The target is a flavodoxin domain-containing protein from Nocardioides sp. YR527, or possibly just one domain of it. Its site combines loops and helices, with exposed backbone and greasy side chains lying close to arginines and histidines.

Target sequence: MRAAVVYESMFGNTATIATSVANGLRSAGVHVRVIPVTAAGDDVLRTHDLVVIGAPTHALGLSRPSTRADAVLRGAPAEVEARGVREWLEDLQDAHSVRIAVFDTRARAMRHLPGSAARHVAHLLRRRGYDVAPSTSFYVGGTEGPLGRHEEARAGDWATDLGHQMMRQVVV

Starting design, a 68-residue minibinder: MIERIAGKVHLSRERFRRFRRIFRKLPPEYQRQFEVFPNGDVYLKNPSFAALLDDILEIVEIMFAESQ

Modelled complex:
Amino acid sequence: MRAAVVYESMFGNTATIATSVANGLRSAGVHVRVIPVTAAGDDVLRTHDLVVIGAPTHALGLSRPSTRADAVLRGAPAEVEARGVREWLEDLQDAHSVRIAVFDTRARAMRHLPGSAARHVAHLLRRRGYDVAPSTSFYVGGTEGPLGRHEEARAGDWATDLGHQMMRQVVV
Amino acid sequence: MIERIAGKVHLSRERFRRFRRIFRKLPPEYQRQFEVFPNGDVYLKNPSFAALLDDILEIVEIMFAESQ
């Protein structure tokens, strides 16, 4: 069982969750690669059994060039500006047998609004015919963080359960 | 009446209802960036909030698609 965790992160919060997810999957016996979206290839869905996609929610959805530019002005690394999950999804080669799981980070103050990065990713991929597990949000206190007190542990537990589900799909 | 039309959209009745549900939950400082009319017209007053408008419209379409 091989998984990739592909993530976008401006201020480190989504990267921290991605690490917790990878560790949770590994504890379930899954072989995991953690790949920042800026280094992710277009063949990821073809070369893994499970792909977990993580993105920060910029207001109500996936980042856009303008919102990433604003993040760079606020101290995010310059390399994140050109390419996010939104652009990476447009470049992906299609695959048939991959399972997808999606998570996002969201400002806790915005938790009652219906939009999130993960909801958008899941919608786009389901519309393309992929098997997408229910998505999960992890909350941050403000735009730049910090992560909520138990969110790293919750991410690890979510990922361990997902890994157990994937390992059970192998029928002996 | 409306002299600056950057990012004007017209929303059908069902989409406008979903838009309003989202819009009224926005912080007041974000709401002030729009003019919203009962006929379904939505005007963006401040061009720097175009990404927020686009995000709202995307989630309206997702919600509409999920209800079908």
């Amino acid at each position: 069982m091989r998984a990739a965790v592909v993530y976008e992160s401006m201020f480190g919060n989504t990267a921290t969750i991605a690490t917790s997810v990878a560790n949770g999957l590994r504890s379930a016996g899954v072989h995991v690669r953690v790949i920042p979206v800026t280094a992710a290839g277009d063949d990821v869905l073809r070369t893994h059994d499970l792909v977990v996609i993580g993105a920060p929610t910029h207001a109500l959805g996936l980042s856009r060039p303008s919102t990433r530019a604003d993040a760079v002005l606020r101290g995010a690394p310059a390399e994140v500006e050109a390419r996010g999950v939104r652009e990476w999804l447009e470049d992906l080669q299609d695959a048939h047998s991959v399972r997808i799981a999606v998570f996002d980070t969201r400002a806790r103050a915005m938790r009652h609004l219906p939009g999130s990065a993960a909801r958008h990713v899941a919608h786009l991929l389901r519309r393309r015919g992929y098997d997408v597990a229910p998505s999960t949000s992890f909350y941050v206190g403000g735009t730049e963080g910090p992560l909520g007190r138990h969110e790293e542990a919750r991410a690890g537990d979510w990922a361990t359960d997902l890994g157990h589900q994937m390992m059970r799909q192998v029928v002996v | 009446m409306i002299e600056r039309i950057a990012g004007k959209v017209h929303l059908s009745r069902e989409r406008f209802r979903r838009f309003r549900r989202i819009f009224r939950k926005l912080p007041p400082e974000y709401q002030r960036q729009f003019e919203v009319f009962p006929n379904g017209d939505v005007y963006l007053k401040n061009p720097s909030f175009a990404a927020l408008l686009d995000d709202i419209l995307e989630i309206v379409e997702i919600m509409f698609a999920e209800s079908q």

The binder's third helix lies against the target's loop from His58 to Arg64 and a helical stretch bearing Arg119, His120 and His123. Its first helix and the following loop meet the target's Met110, Leu113 and Pro114.

Every structure and binding outcome here comes from computation, not from experiment. A script picks the substitutions, always in the binder, and each variant is built from and compared with the best design so far, the incumbent.

First comes I22K/L52F. The binder's Ile22 rests on the target's Pro114, while its Leu52 grazes the target's Ala59 and Leu60. The pair is predicted to diminish binding sharply, and the variant has no reliably placed complex. A charge on a nonpolar contact or a bulky ring beside the target loop could each be responsible.

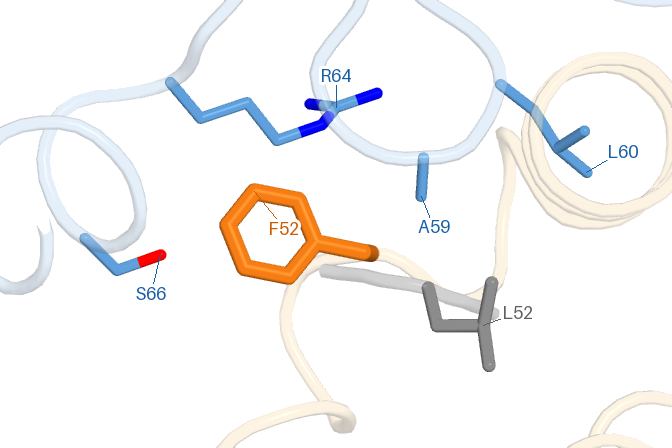
L52F, laid onto the starting design's pose near the target's Ala59, Leu60 and Arg64, with the old side chain gray, the new one orange and target residues blue. Throughout, dashed lines are the polar contacts of just the one model drawn; the text goes by what most predictions agree on, which may be fewer bonds.

K8S/S12D changes a strand residue and a loop residue, neither in steady contact with the target. Predicted binding stays about level. The replacements make no lasting contact either, which probably explains the indifference. The incumbent stays.

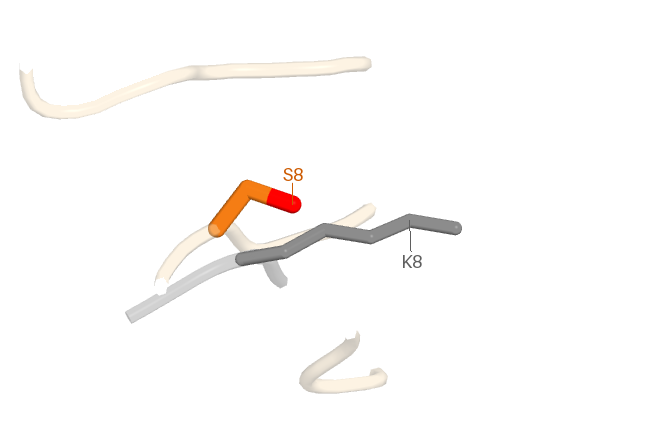
K8S, with no target residue close enough to draw.

In P27T/E66W, the binder's Pro27 starts out against the target's Met110, and its Glu66 forms a salt bridge with the target's Arg119. A steep fall in binding is predicted, and the binder's position becomes uncertain. Tryptophan cannot pair charges with arginine, and losing proline may loosen the binder's loop, but the two effects cannot be separated.

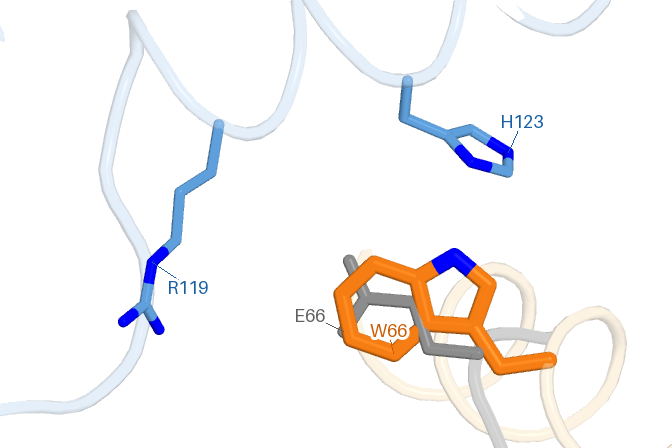
E66W beside the target's Arg119 and His123.

D55E lengthens an acid in the third helix by one carbon. The original aspartate touches the target's Leu60 and forms a salt bridge with its Arg64. This is predicted to diminish binding greatly. Glutamate only skims the target loop, and the binder's Ile59 trades the target's Pro114 and Arg119 for Leu60. Since the charge is unchanged, length is the likely problem.

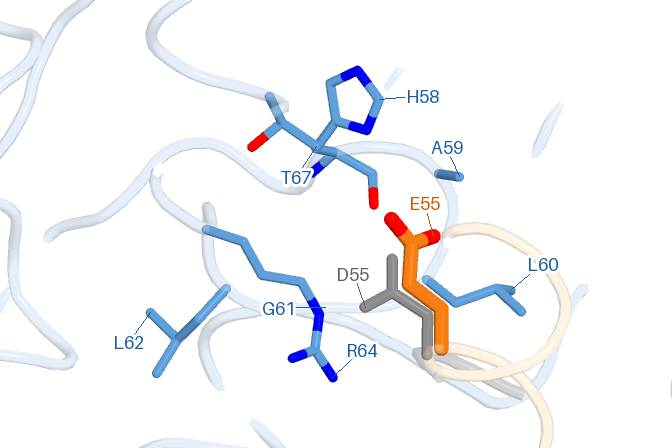
D55E beside the target's His58 to Leu62, Arg64 and Thr67.

Next is L26Q/I56L. The binder's Leu26 leans on the target's Leu113, and its Ile56 brushes the target's Leu60. Predicted binding drops heavily, with no dependable binding geometry. Glutamine is a poor partner for leucine, so it is a reasonable suspect, though the altered branching at position 56 may also matter.

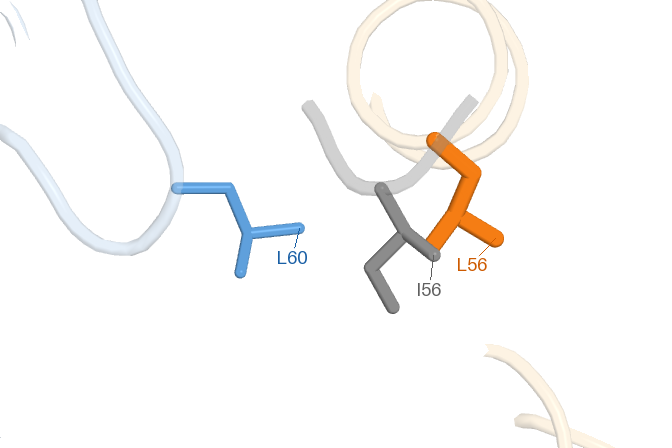
I56L beside the target's Leu60.

K25R/A65V replaces a lysine lying against the target's Leu113 and an alanine that just reaches the target's His123. The pair is predicted to leave binding much as it was. Arginine moves to the target's His112 and hydrogen bonds to its backbone, while valine settles against His123. The binder's Leu52 and Ile59 pick up the target's Leu60, but Ile59 loses Arg119. These gains and losses may cancel, and neither substitution is kept.

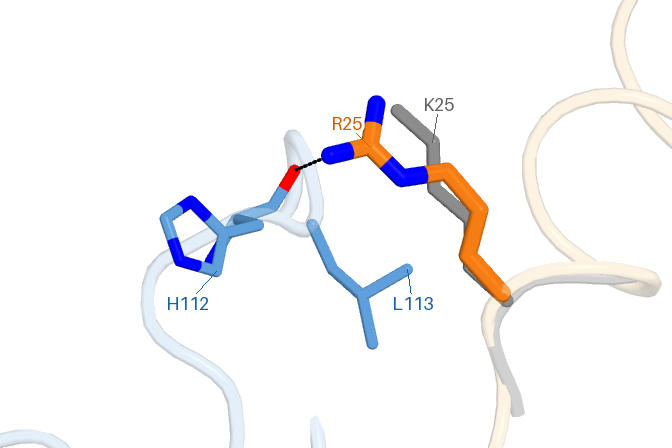
K25R beside the target's His112 and Leu113.

D55N turns the binder's Asp55, which meets the target's Leu60 and Arg64, into a neutral amide of similar size. It is predicted to boost binding, and becomes the incumbent. Asparagine hydrogen bonds to the backbone of the target's His58, Ala59 and Leu62, nestles against Gly61, and also hydrogen bonds to Arg64 and Arg86. The binder's Tyr30 now meets the target's Met110, and its Leu52 closes on the target's Ala59 and Leu60. Unlike aspartate, asparagine can donate hydrogen bonds as well as accept them, and that versatility appears to be worth more here than a salt bridge.

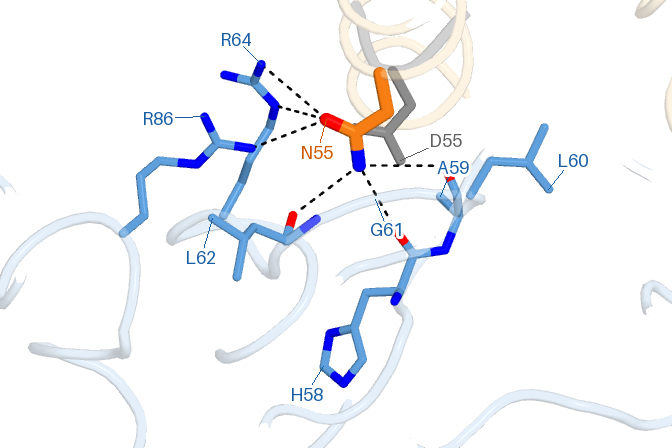
D55N with the target's His58 to Leu62, Arg64 and Arg86.

L26Y/I59Q alters the binder's Leu26, the partner of the target's Leu113, and its Ile59, which covers the target's Pro114, Gly115 and Arg119. The prediction is a large loss of binding. Tyrosine spans the target's Leu60 and Leu113. Glutamine hydrogen bonds to the backbone of Gly115 but gives up Pro114 and Arg119. The binder's Lys25 and Pro27 also lose their contacts, and its Asn55 lets go of the target's Leu62. A longer, more flexible residue at 59 may unsettle the helix, although this pair cannot establish that.

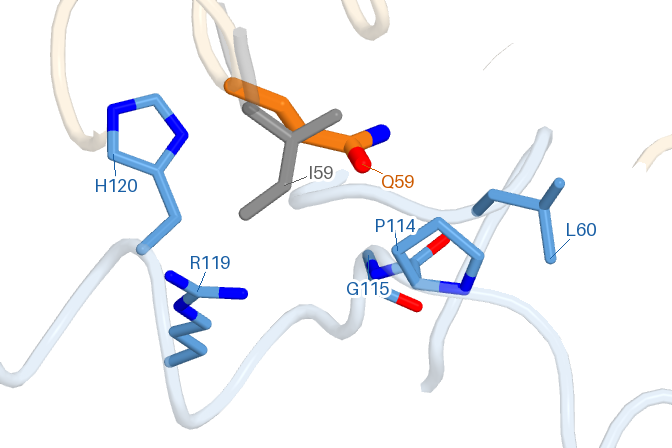
I59Q among the target's Pro114, Gly115, Arg119 and His120.

With D54W/E66D, the binder residues in play are Asp54, which lies against the target's Arg64, and Glu66, paired with the target's Arg119. Together the substitutions are predicted to diminish binding. Tryptophan keeps the Arg64 contact, but aspartate finds no steady partner, probably because it is too short. The binder's Asn55 also loses its bond to the target's Leu62, and its Met63 leaves the target's Pro114. Either substitution could contribute.

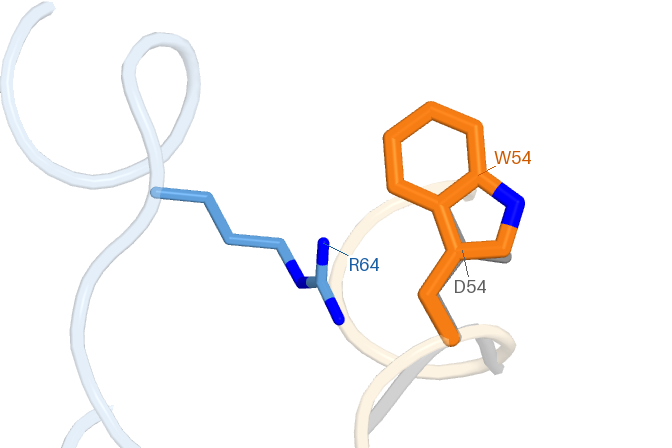
D54W beside the target's Arg64.

N55K puts a lysine where asparagine hydrogen bonds to the target's loop backbone, Arg64 and Arg86. Binding is predicted to suffer badly, and no trustworthy complex emerges. Lysine is probably too long for this spot, as glutamate seemed to be, and it brings positive charge toward the arginines.

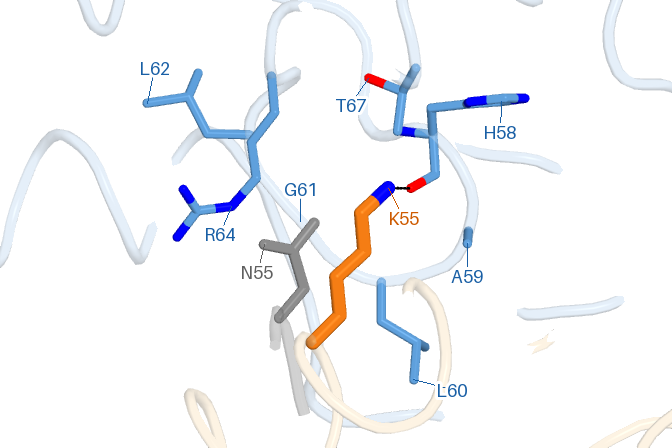
N55K beside the target's His58 to Leu62, Arg64 and Thr67.

I59T/A65D makes two positions more polar. The binder's Ile59 sits over the target's Pro114, Gly115 and Arg119, and its Ala65 is at the fringe of the target's His123. This variant is predicted to boost binding and takes over as incumbent, with Asn55 retained. Threonine keeps Pro114 and Gly115 and adds a hydrogen bond to the target's His120, while aspartate rests against His123 and hydrogen bonds to it. The binder's Asn55 and Ile62 gain contact with the target's His120 and Arg119, respectively. Threonine is compact and branched like isoleucine, so it may offer a polar group without the disruption suspected of glutamine. The credit belongs to the pair.

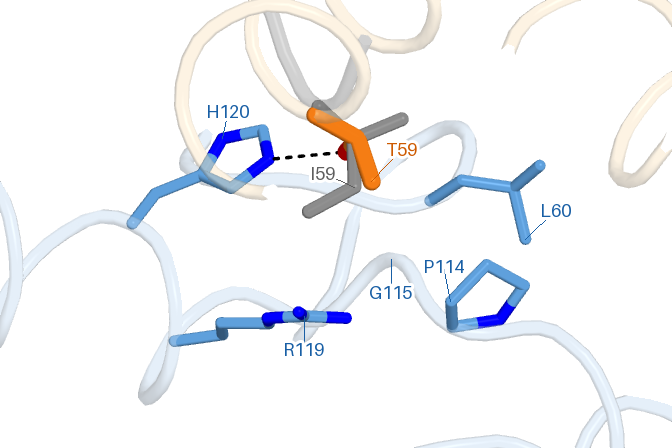
I59T among the target's Pro114, Gly115, Arg119 and His120.

M63E swaps a methionine that touches the target's Pro114 for an acid. Little change in binding is predicted. Glutamate forms a salt bridge with the target's Arg119 instead, apparently an even trade, perhaps because the binder's Glu66 already serves that arginine. Methionine stays.

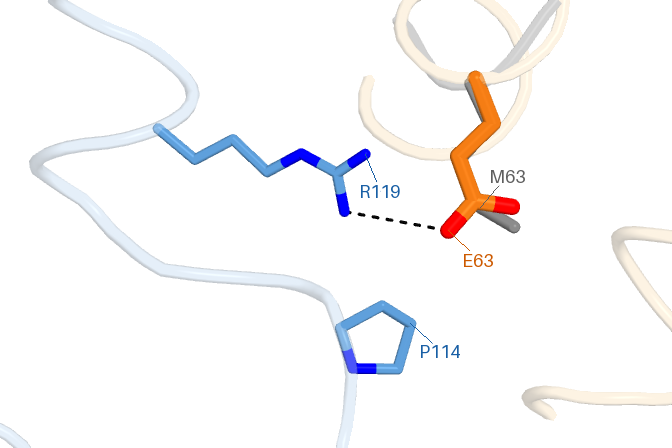
M63E beside the target's Pro114 and Arg119.

A50L enlarges a third-helix residue with no lasting target contact. Predicted binding holds steady. Leucine does not engage the target either, so its extra nonpolar surface presumably goes unused, and the incumbent remains.

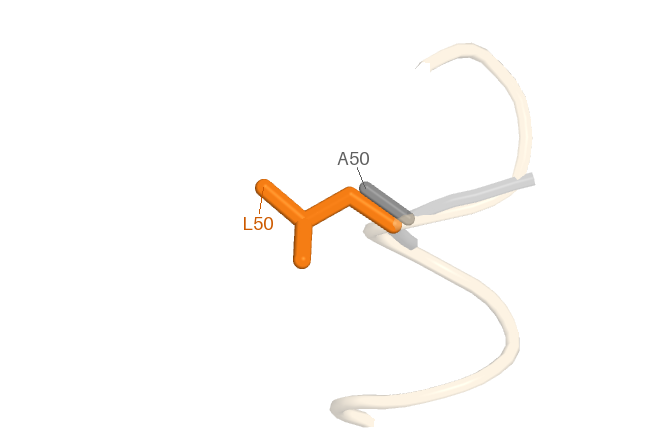
A50L, with no target residue within drawing range.

I22L rearranges the branching of the binder side chain that rests on the target's Pro114. The computed result is essentially unchanged binding, and it is not adopted. Leucine makes the same contact, suggesting that nonpolar character matters more here than exact shape. That would also fit the loss seen when lysine was tried alongside L52F.

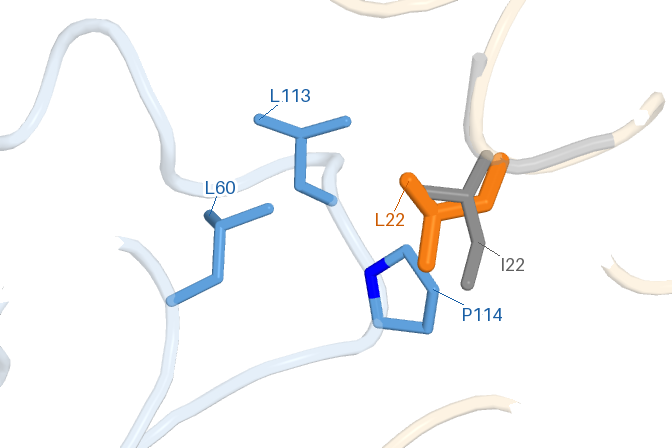
I22L near the target's Leu60, Leu113 and Pro114.

L26Y now appears alone, again replacing the leucine that meets the target's Leu113. It is predicted neither to boost nor to diminish binding appreciably, and is not kept. Tyrosine reaches the target's Leu60 and Leu113, and the binder's Tyr30 gains Leu60, but the binder's Lys25, Leu52 and Met63 lose contacts. This tolerance points toward I59Q as the trouble in the earlier pair, though the incumbent has changed since then.

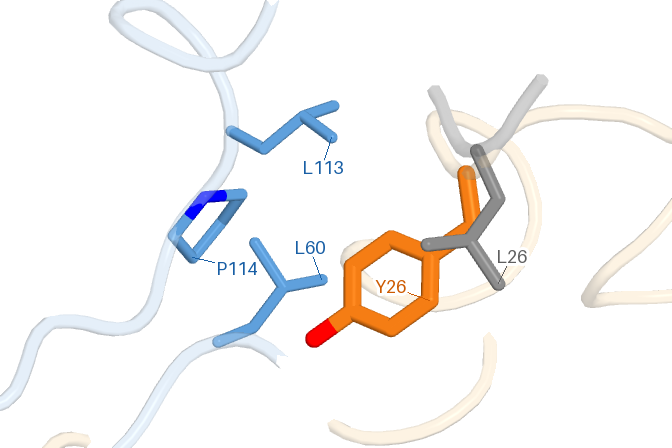
L26Y near the target's Leu60, Leu113 and Pro114.

E58Q/E66Y removes two acids. The binder's Glu58 forms salt bridges with the target's Arg64 and Arg86 and hydrogen bonds to its His120, while the binder's Glu66 pairs with the target's Arg119. The variant is predicted to diminish binding. Glutamine keeps hydrogen bonds to the same partners but lacks the charge, and tyrosine only glances off the target's His123 and Arg126. The binder's Met63 also slips off the target's Pro114. Lost charge pairing is the likely cost, though its division between the two positions is unknown.

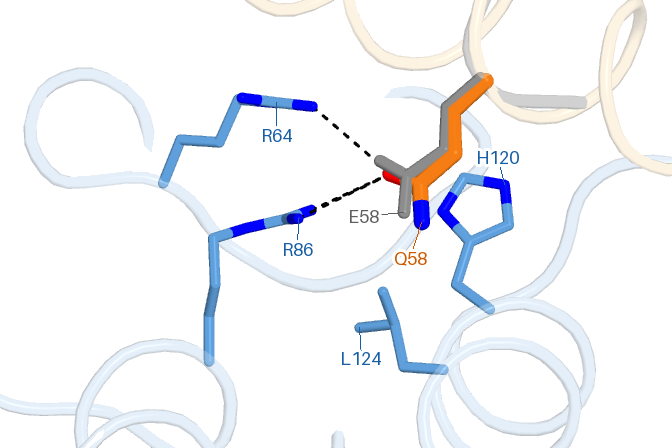
E58Q among the target's Arg64, Arg86, His120 and Leu124.

The best design overall carries D55N/I59T/A65D. It is predicted to bind far better than the starting design, with a confidently modelled interface.

Final sequence: MIERIAGKVHLSRERFRRFRRIFRKLPPEYQRQFEVFPNGDVYLKNPSFAALLDNILETVEIMFDESQ

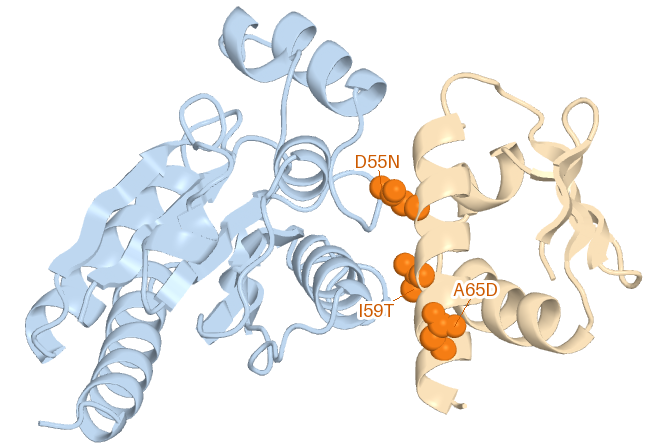
The whole final complex, with the target pale blue, the binder pale orange and the side chains that differ from the start shown as orange spheres.

For this target, the predictions favor a third helix with polar side chains of the right length. The clearest case is binder position 55, where asparagine hydrogen bonds to the target's loop backbone and Arg64. Aspartate serves less well, and the longer glutamate and lysine are best avoided. Threonine at 59 and aspartate at 65 are favored together, engaging the target's His120 and His123, while glutamine at 59 is suspect.

The predictions also favor keeping the binder's Glu58 and Glu66 opposite the target's arginines. Every variant that replaces Glu66 loses predicted binding, although each carries a second substitution.

Around this polar center, the modelled interface uses nonpolar contacts: binder positions 22 and 26 on the target's Pro114 and Leu113, Pro27 and Tyr30 on the target's Met110, Leu52 on the target's Ala59 and Leu60, and Ile62 along the target's Arg119, His120 and His123. Leucine is tolerated at 22 and tyrosine at 26, whereas lysine at 22 and glutamine at 26 appear only in pairs with large predicted losses. Position 63 accepts methionine or glutamate, and the changes tried at 8, 12 and 50, away from the target, bring no predicted gain.